Designing a nanobody against a DUF2835 domain-containing protein

The target is a DUF2835 domain-containing protein from Gammaproteobacteria: MNQIVVDIHIDSEEVLKAYHGAEFVYAQALDGRRIRFPVNILWSFIGHDGIHGRFVITYNDHNKFERVERL

The starting binder is a nanobody: QVQLVESGGGLVQAGGSLRLSCAASGSIFGINAMGWYRQAPGKERELVAAIFNRGVALYADSVKGRFTISRDNAKNTVYLQMNSLKPEDTAVYYCNFAKFRGSLDSADRIAYWGKGTPVTVSS

At the start, target Y19, on a helix, is surrounded by binder A33, Y37, L47, A50 and F52, with hydrogen bonds to binder N96 and the G35 backbone. The binder's CDR2 loop meets the target from W43 to G47, while CDR3 reaches target F24, P38, Y59 and F65. Numbering is sequential along each chain and follows no antibody scheme.

All structures and outcomes here are computed, and none has been checked by experiment. Each design makes changes to the baseline, the best binder so far.

1. What does L58→F, in CDR2, do to the starting design? Result: computed binding is about level, and the baseline stays. Leucine rests against target V15 and L16. The phenylalanine variant cannot be placed reliably, so how its larger ring meets that helix is unknown.

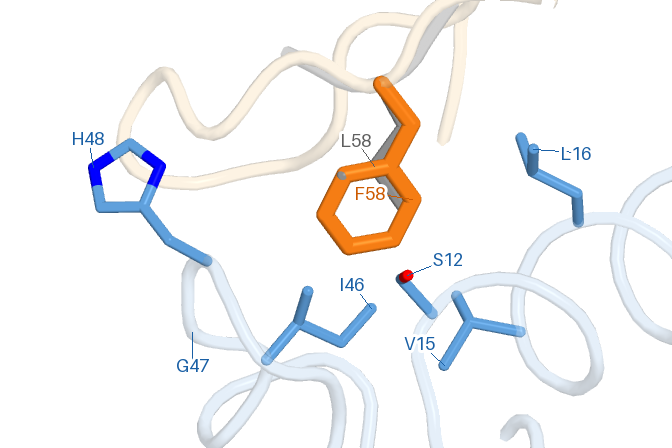
L58→F, with the old side chain in gray, the new one in orange, and target residues including V15, L16 and H48 in blue. These views use one predicted model apiece and draw its polar contacts as dashes; the description keeps to bonds found in a majority of the models.

2. How does L104→P, in CDR3, fare? Result: it is predicted to be tolerated, without displacing the baseline. Leucine contacts target F37, I57, Y59 and F65 and shares a backbone hydrogen bond with N63. Proline, which has no backbone NH, loses that bond and sits against target I41 and F65. New contacts elsewhere, binder L58 with target H48 and binder N96 with target Y19, may compensate.

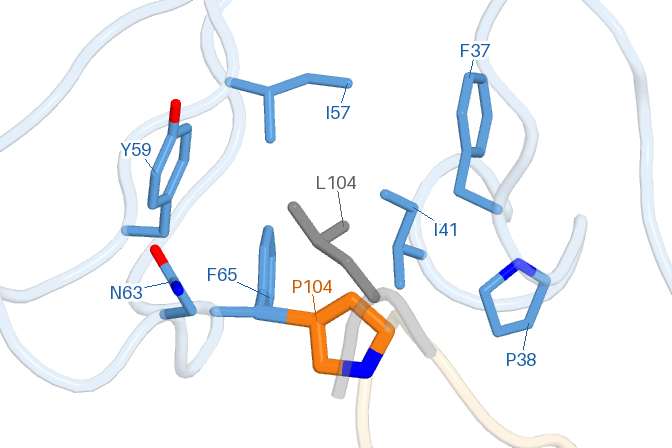
L104→P among target F37, I41, I57, Y59, N63 and F65.

3. What follows from V56→F in CDR2? Result: a predicted loss, so valine stays. Its compact side chain lies against target I46 and G47. A ring may be too bulky beside this loop, though the variant has no dependable pose to confirm it.

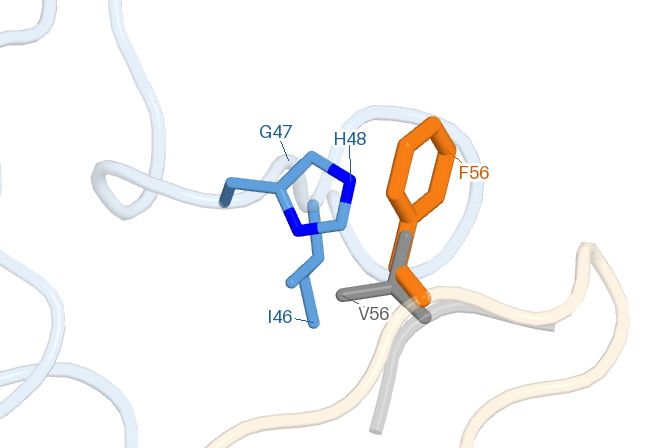
V56→F beside target I46, G47 and H48.

4. What if CDR3 takes F100→L + D105→G + A107→P? Result: the predicted effect is neutral, and none is kept. In the baseline, F100 contacts target N40 and W43, D105 grazes target R36 and N63, and A107 meets target A22, F24 and P38. The new arrangement is uncertain, and the changes could be individually harmless or could offset one another.

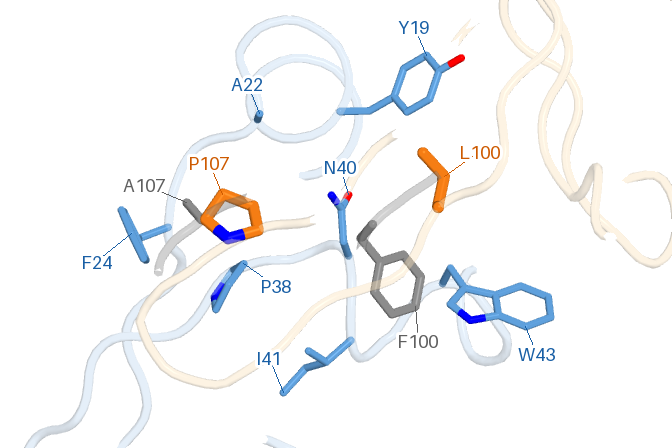
F100→L + A107→P near target A22, F24, P38, N40 and W43.

5. Does D105→W, in CDR3, make a difference? Result: computed binding hardly moves, and aspartate remains. It only brushes target R36 and N63, which suggests a peripheral position. Where the much larger tryptophan would lie is unresolved.

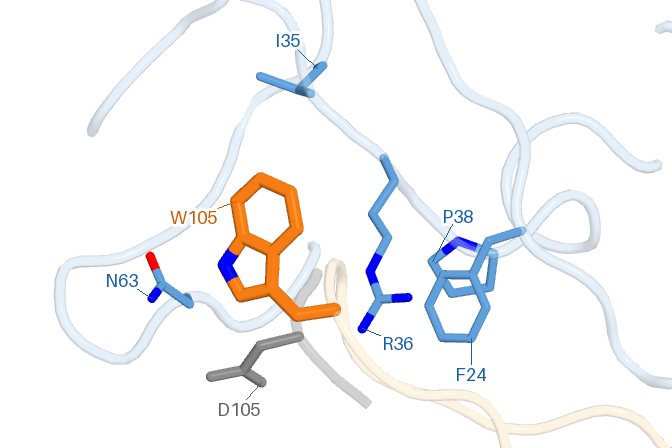
D105→W with target F24, R36, P38 and N63.

6. What happens with R54→Q in CDR2? Result: the predicted effect is positive, and this becomes the baseline. Arginine leans on target S44 and hydrogen-bonds to the backbone of S44 and I46; glutamine bonds to the backbone of target W43 and I46. A shorter, neutral amide may fit this stretch more comfortably, since bonding to backbone needs no charge. Other contacts shift too: binder L58 gains target H48, for example, while binder N32 and A33 leave target W43.

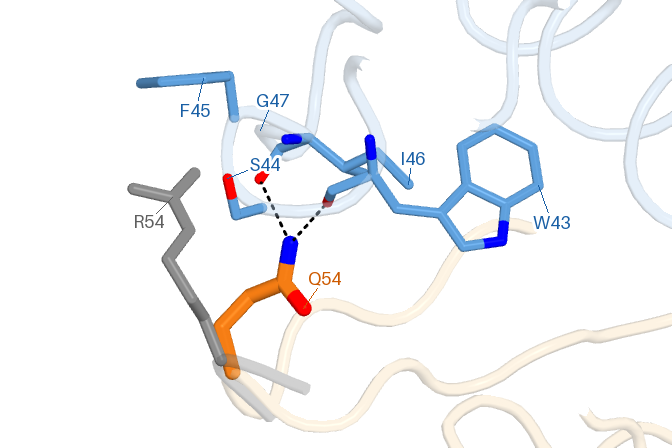
R54→Q along target residues W43 to G47.

7. What does G35→Y, in CDR1, bring? Result: computed binding goes down, and glycine is retained. Its backbone hydrogen-bonds to target Y19, whereas the new tyrosine makes only glancing contact. Binder A33, Y37 and L47 also lose their packing against Y19. Glycine probably leaves room that the target's ring needs.

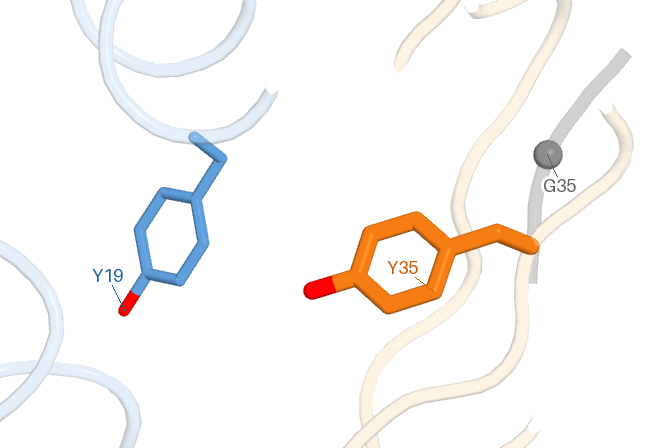
G35→Y next to target Y19.

8. How does F52→N + F100→Y + R109→K, spanning CDR2 and CDR3, compare? Result: a large predicted loss, and the baseline stands. There, F52 covers target Y19, W43 and I46, F100 meets target Y19, N40 and W43, and R109 bonds to the target's Y19 backbone. Putting a small polar residue at 52, against hydrophobic surface, is a plausible cause. With the changes combined and no trustworthy pose, however, none can be singled out.

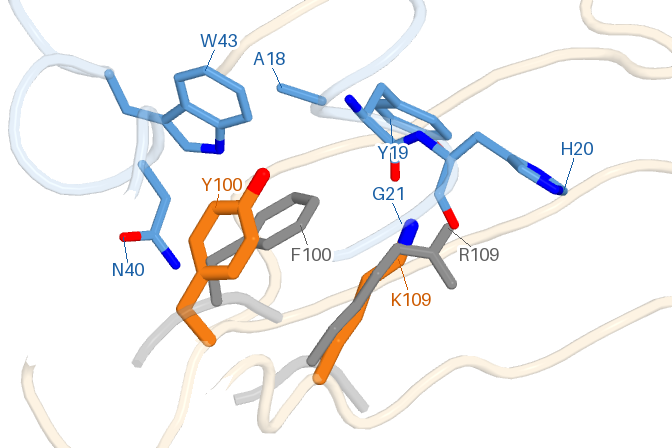
F100→Y + R109→K, laid onto the earlier design's pose, with target Y19, H20, N40 and W43.

9. What about S103→I in CDR3? Result: it is predicted to be damaging and is dropped. Serine now only skims target P38, I41 and F65. Those hydrophobic neighbours might seem to suit isoleucine, but its branched side chain may hinder the loop's shape. The variant's modelled position is too uncertain to tell.

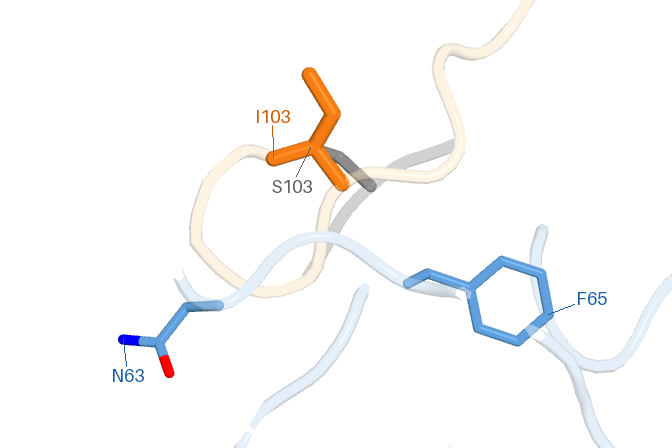
S103→I near target N63 and F65.

10. And G102→L, one residue earlier in CDR3? Result: a large predicted gain, giving a new baseline. Glycine scarcely reaches target N40, while leucine packs against both N40 and F65. The likely benefit is that a hydrophobic side chain fills unused space and covers part of the target's aromatic ring, with no contacts sacrificed elsewhere.

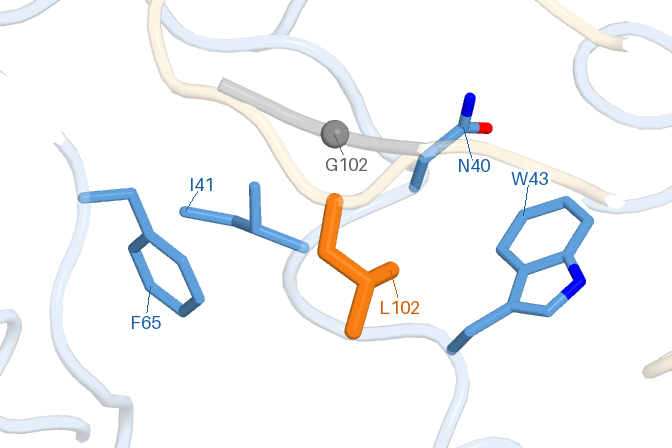
G102→L with target N40, I41, W43 and F65.

11. What does a hydroxyl do in F52→Y, in CDR2? Result: the change is predicted to be tolerated, and the baseline is unchanged. Either ring contacts target Y19 and I46, but tyrosine gives up V15 and W43. Among other shifts, binder N32 and N53 take up contact with target W43, so the exchange may roughly balance.

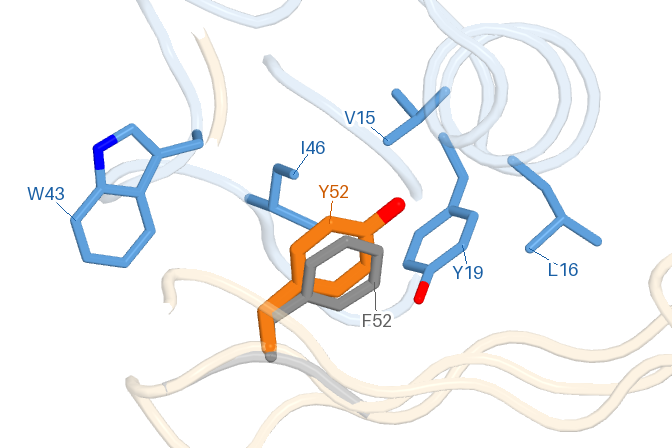
F52→Y among target V15, Y19, W43 and I46.

12. Where does A50→S + F52→S + L104→M, in CDR2 and CDR3, lead? Result: computed binding goes down sharply, and the set is discarded. In the baseline, A50 and F52 both touch target Y19, and L104 lies against target Y59 and F65. The serines would strip hydrophobic surface from around Y19, but no reliable complex emerges, and the methionine's share cannot be separated.

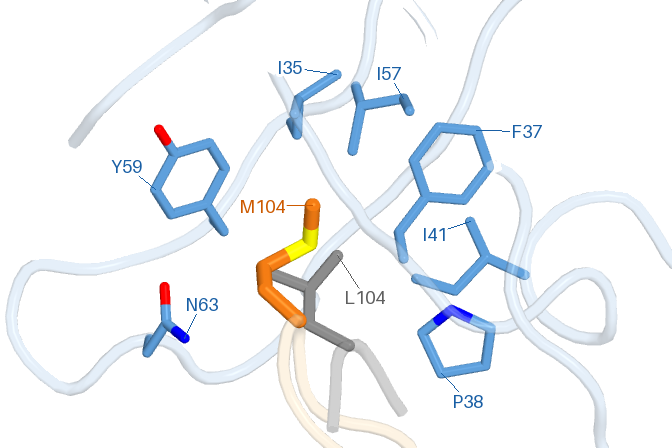
L104→M with target F37, P38, I41, I57 and Y59.

13. How does S103→T, in CDR3, turn out? Result: the predicted effect is negative, so serine stays. Threonine still makes only faint contact, while neighbouring binder L102 loses target F65 and picks up I41. Threonine and isoleucine both branch at the beta carbon, which suggests that such branching here disturbs how the loop presents its neighbours.

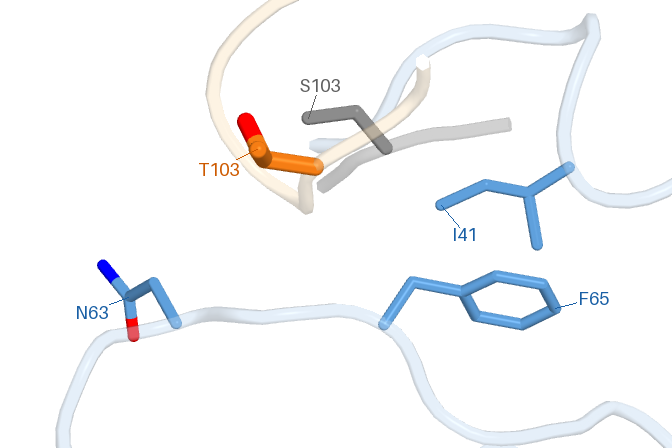
S103→T near target I41, N63 and F65.

14. What is the effect of L104→R in CDR3? Result: it is predicted to be severely damaging, and leucine is kept. Arginine leaves target Y59 and F65 for N63 and K64. Binder L102 also loses target F65, and binder G35 its hydrogen bond to target Y19. Since nonpolar proline is tolerated here on an earlier baseline, a long, charged side chain seems ill suited to this aromatic patch.

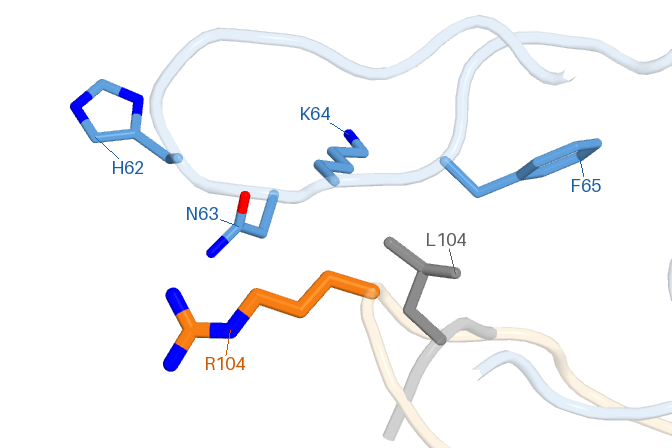
L104→R, with the old binder laid onto the new pose, beside target H62, N63, K64 and F65.

15. What comes of F52→Y + A98→L + R109→K, across CDR2 and CDR3? Result: computed binding goes up, and all three enter the baseline. Y52 holds target Y19 and I46. L98 packs against target Y19, which alanine hardly reaches. Where R109 bonds to the target's H20 backbone, K109 bonds along A18, Y19, H20 and G21, as suits an ammonium group near the carbonyls at a helix end. F52→Y alone is neutral, so the gain probably involves L98, K109 or the combination.

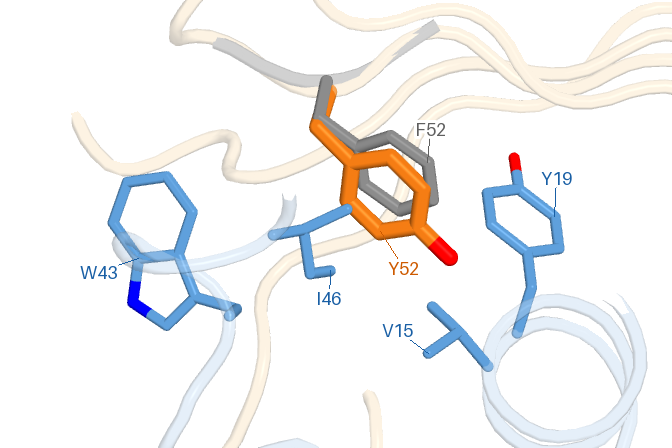
F52→Y with target V15, Y19, W43 and I46.

16. Does the isomer matter in L98→I, in CDR3? Result: there is no appreciable predicted change, and leucine remains. Both side chains lie against target Y19, and the other contacts hold. Hydrophobic bulk appears to count for more here than exact shape.

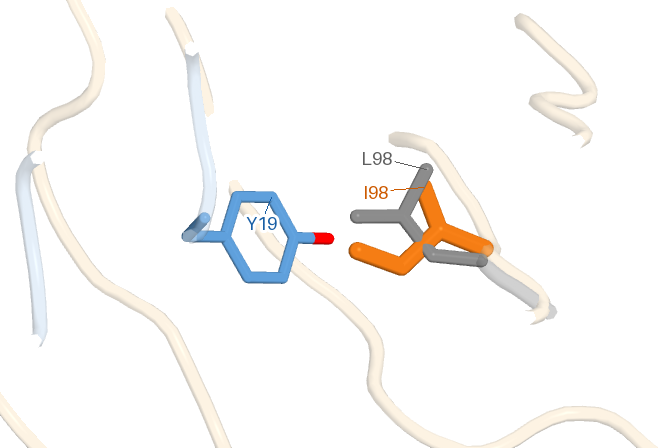
L98→I beside target Y19.

17. How does A50→V + L58→F + L104→Q, in CDR2 and CDR3, perform? Result: the predicted effect is strongly negative, and the baseline holds. V50 adds target L16 to its Y19 contact, and F58 spreads from target V15 to S12, L16, I46 and H48. Q104 keeps target F65 but trades Y59 for N63, while binder L102 loses F65. Added contact evidently guarantees nothing. A polar residue at 104 is a reasonable suspect, echoing arginine, though crowding at 50 or 58 could contribute.

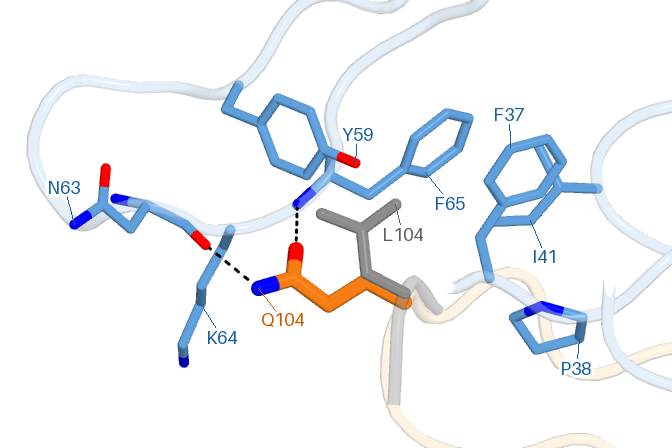
L104→Q among target F37, I41, Y59, N63 and F65.

18. What about Y52→N + D105→N + A107→L, in the same loops? Result: a large predicted loss, and nothing is carried forward. In the baseline, Y52 contacts target Y19 and I46, D105 grazes target F24 and R36, and A107 fits against target A22, F24 and P38. The variant's pose is unreliable. Every design that removes the ring at 52 fares far worse, but always with other changes, and here the bulk at 107 may matter too.

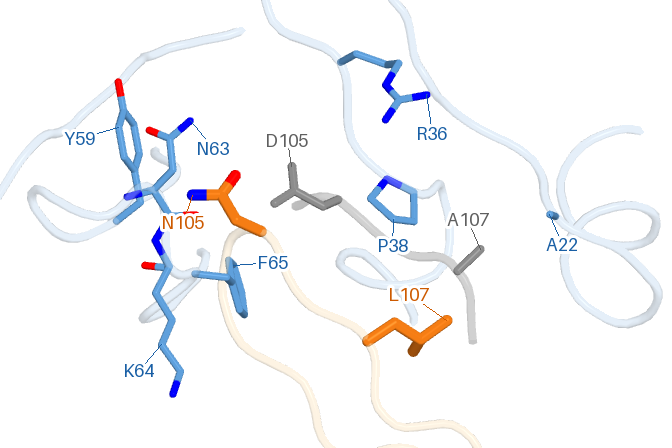
A107→L + D105→N, laid onto the earlier design's pose, with target A22, R36, P38 and N63.

19. What does removing a charge with D105→A do in CDR3? Result: computed binding is essentially unchanged, and so is the baseline. Alanine, like aspartate, only brushes target F24 and R36. The negative charge apparently contributes little despite the nearby arginine.

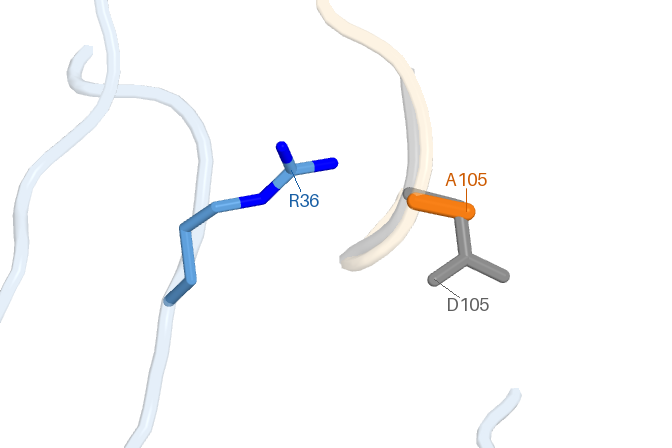
D105→A near target R36.

The best design overall is design 15: QVQLVESGGGLVQAGGSLRLSCAASGSIFGINAMGWYRQAPGKERELVAAIYNQGVALYADSVKGRFTISRDNAKNTVYLQMNSLKPEDTAVYYCNFLKFRLSLDSADKIAYWGKGTPVTVSS

It carries F52→Y + R54→Q + A98→L + G102→L + R109→K. Its predicted binding is far better than that of the starting design, and its interface is modelled with confidence.

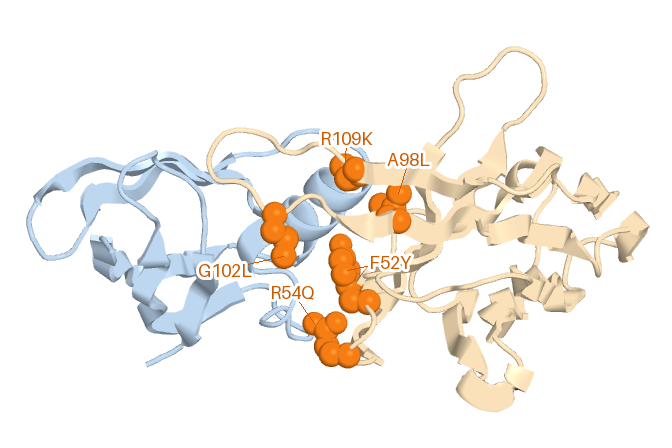
The whole final complex, with the target in pale blue, the binder in pale orange and the side chains that differ from the start as orange spheres.

So what does this target want from a binder? The predictions favor a close-fitting enclosure for target Y19: glycine at binder position 35 to leave room, an aromatic ring at 52, and leucine or isoleucine at 98, alongside the original Y37, L47, A50 and N96. They also favor hydrophobic cover for target F65 and its neighbours, supplied by binder leucines at 102 and 104. Leucine at 102 gives the largest predicted gain from a single change.

For the target's backbone, the predictions favor hydrogen-bonding side chains: binder glutamine at 54 beside target W43 and I46, and binder lysine at 109 beside target A18 to G21, although lysine is never tested alone. Binder position 105 appears permissive. The changes to avoid are bulky rings at 35 and 56, beta-branched residues at 103, and arginine at 104. On the weaker evidence of combined changes, the same goes for glutamine at 104 and small polar residues at 52.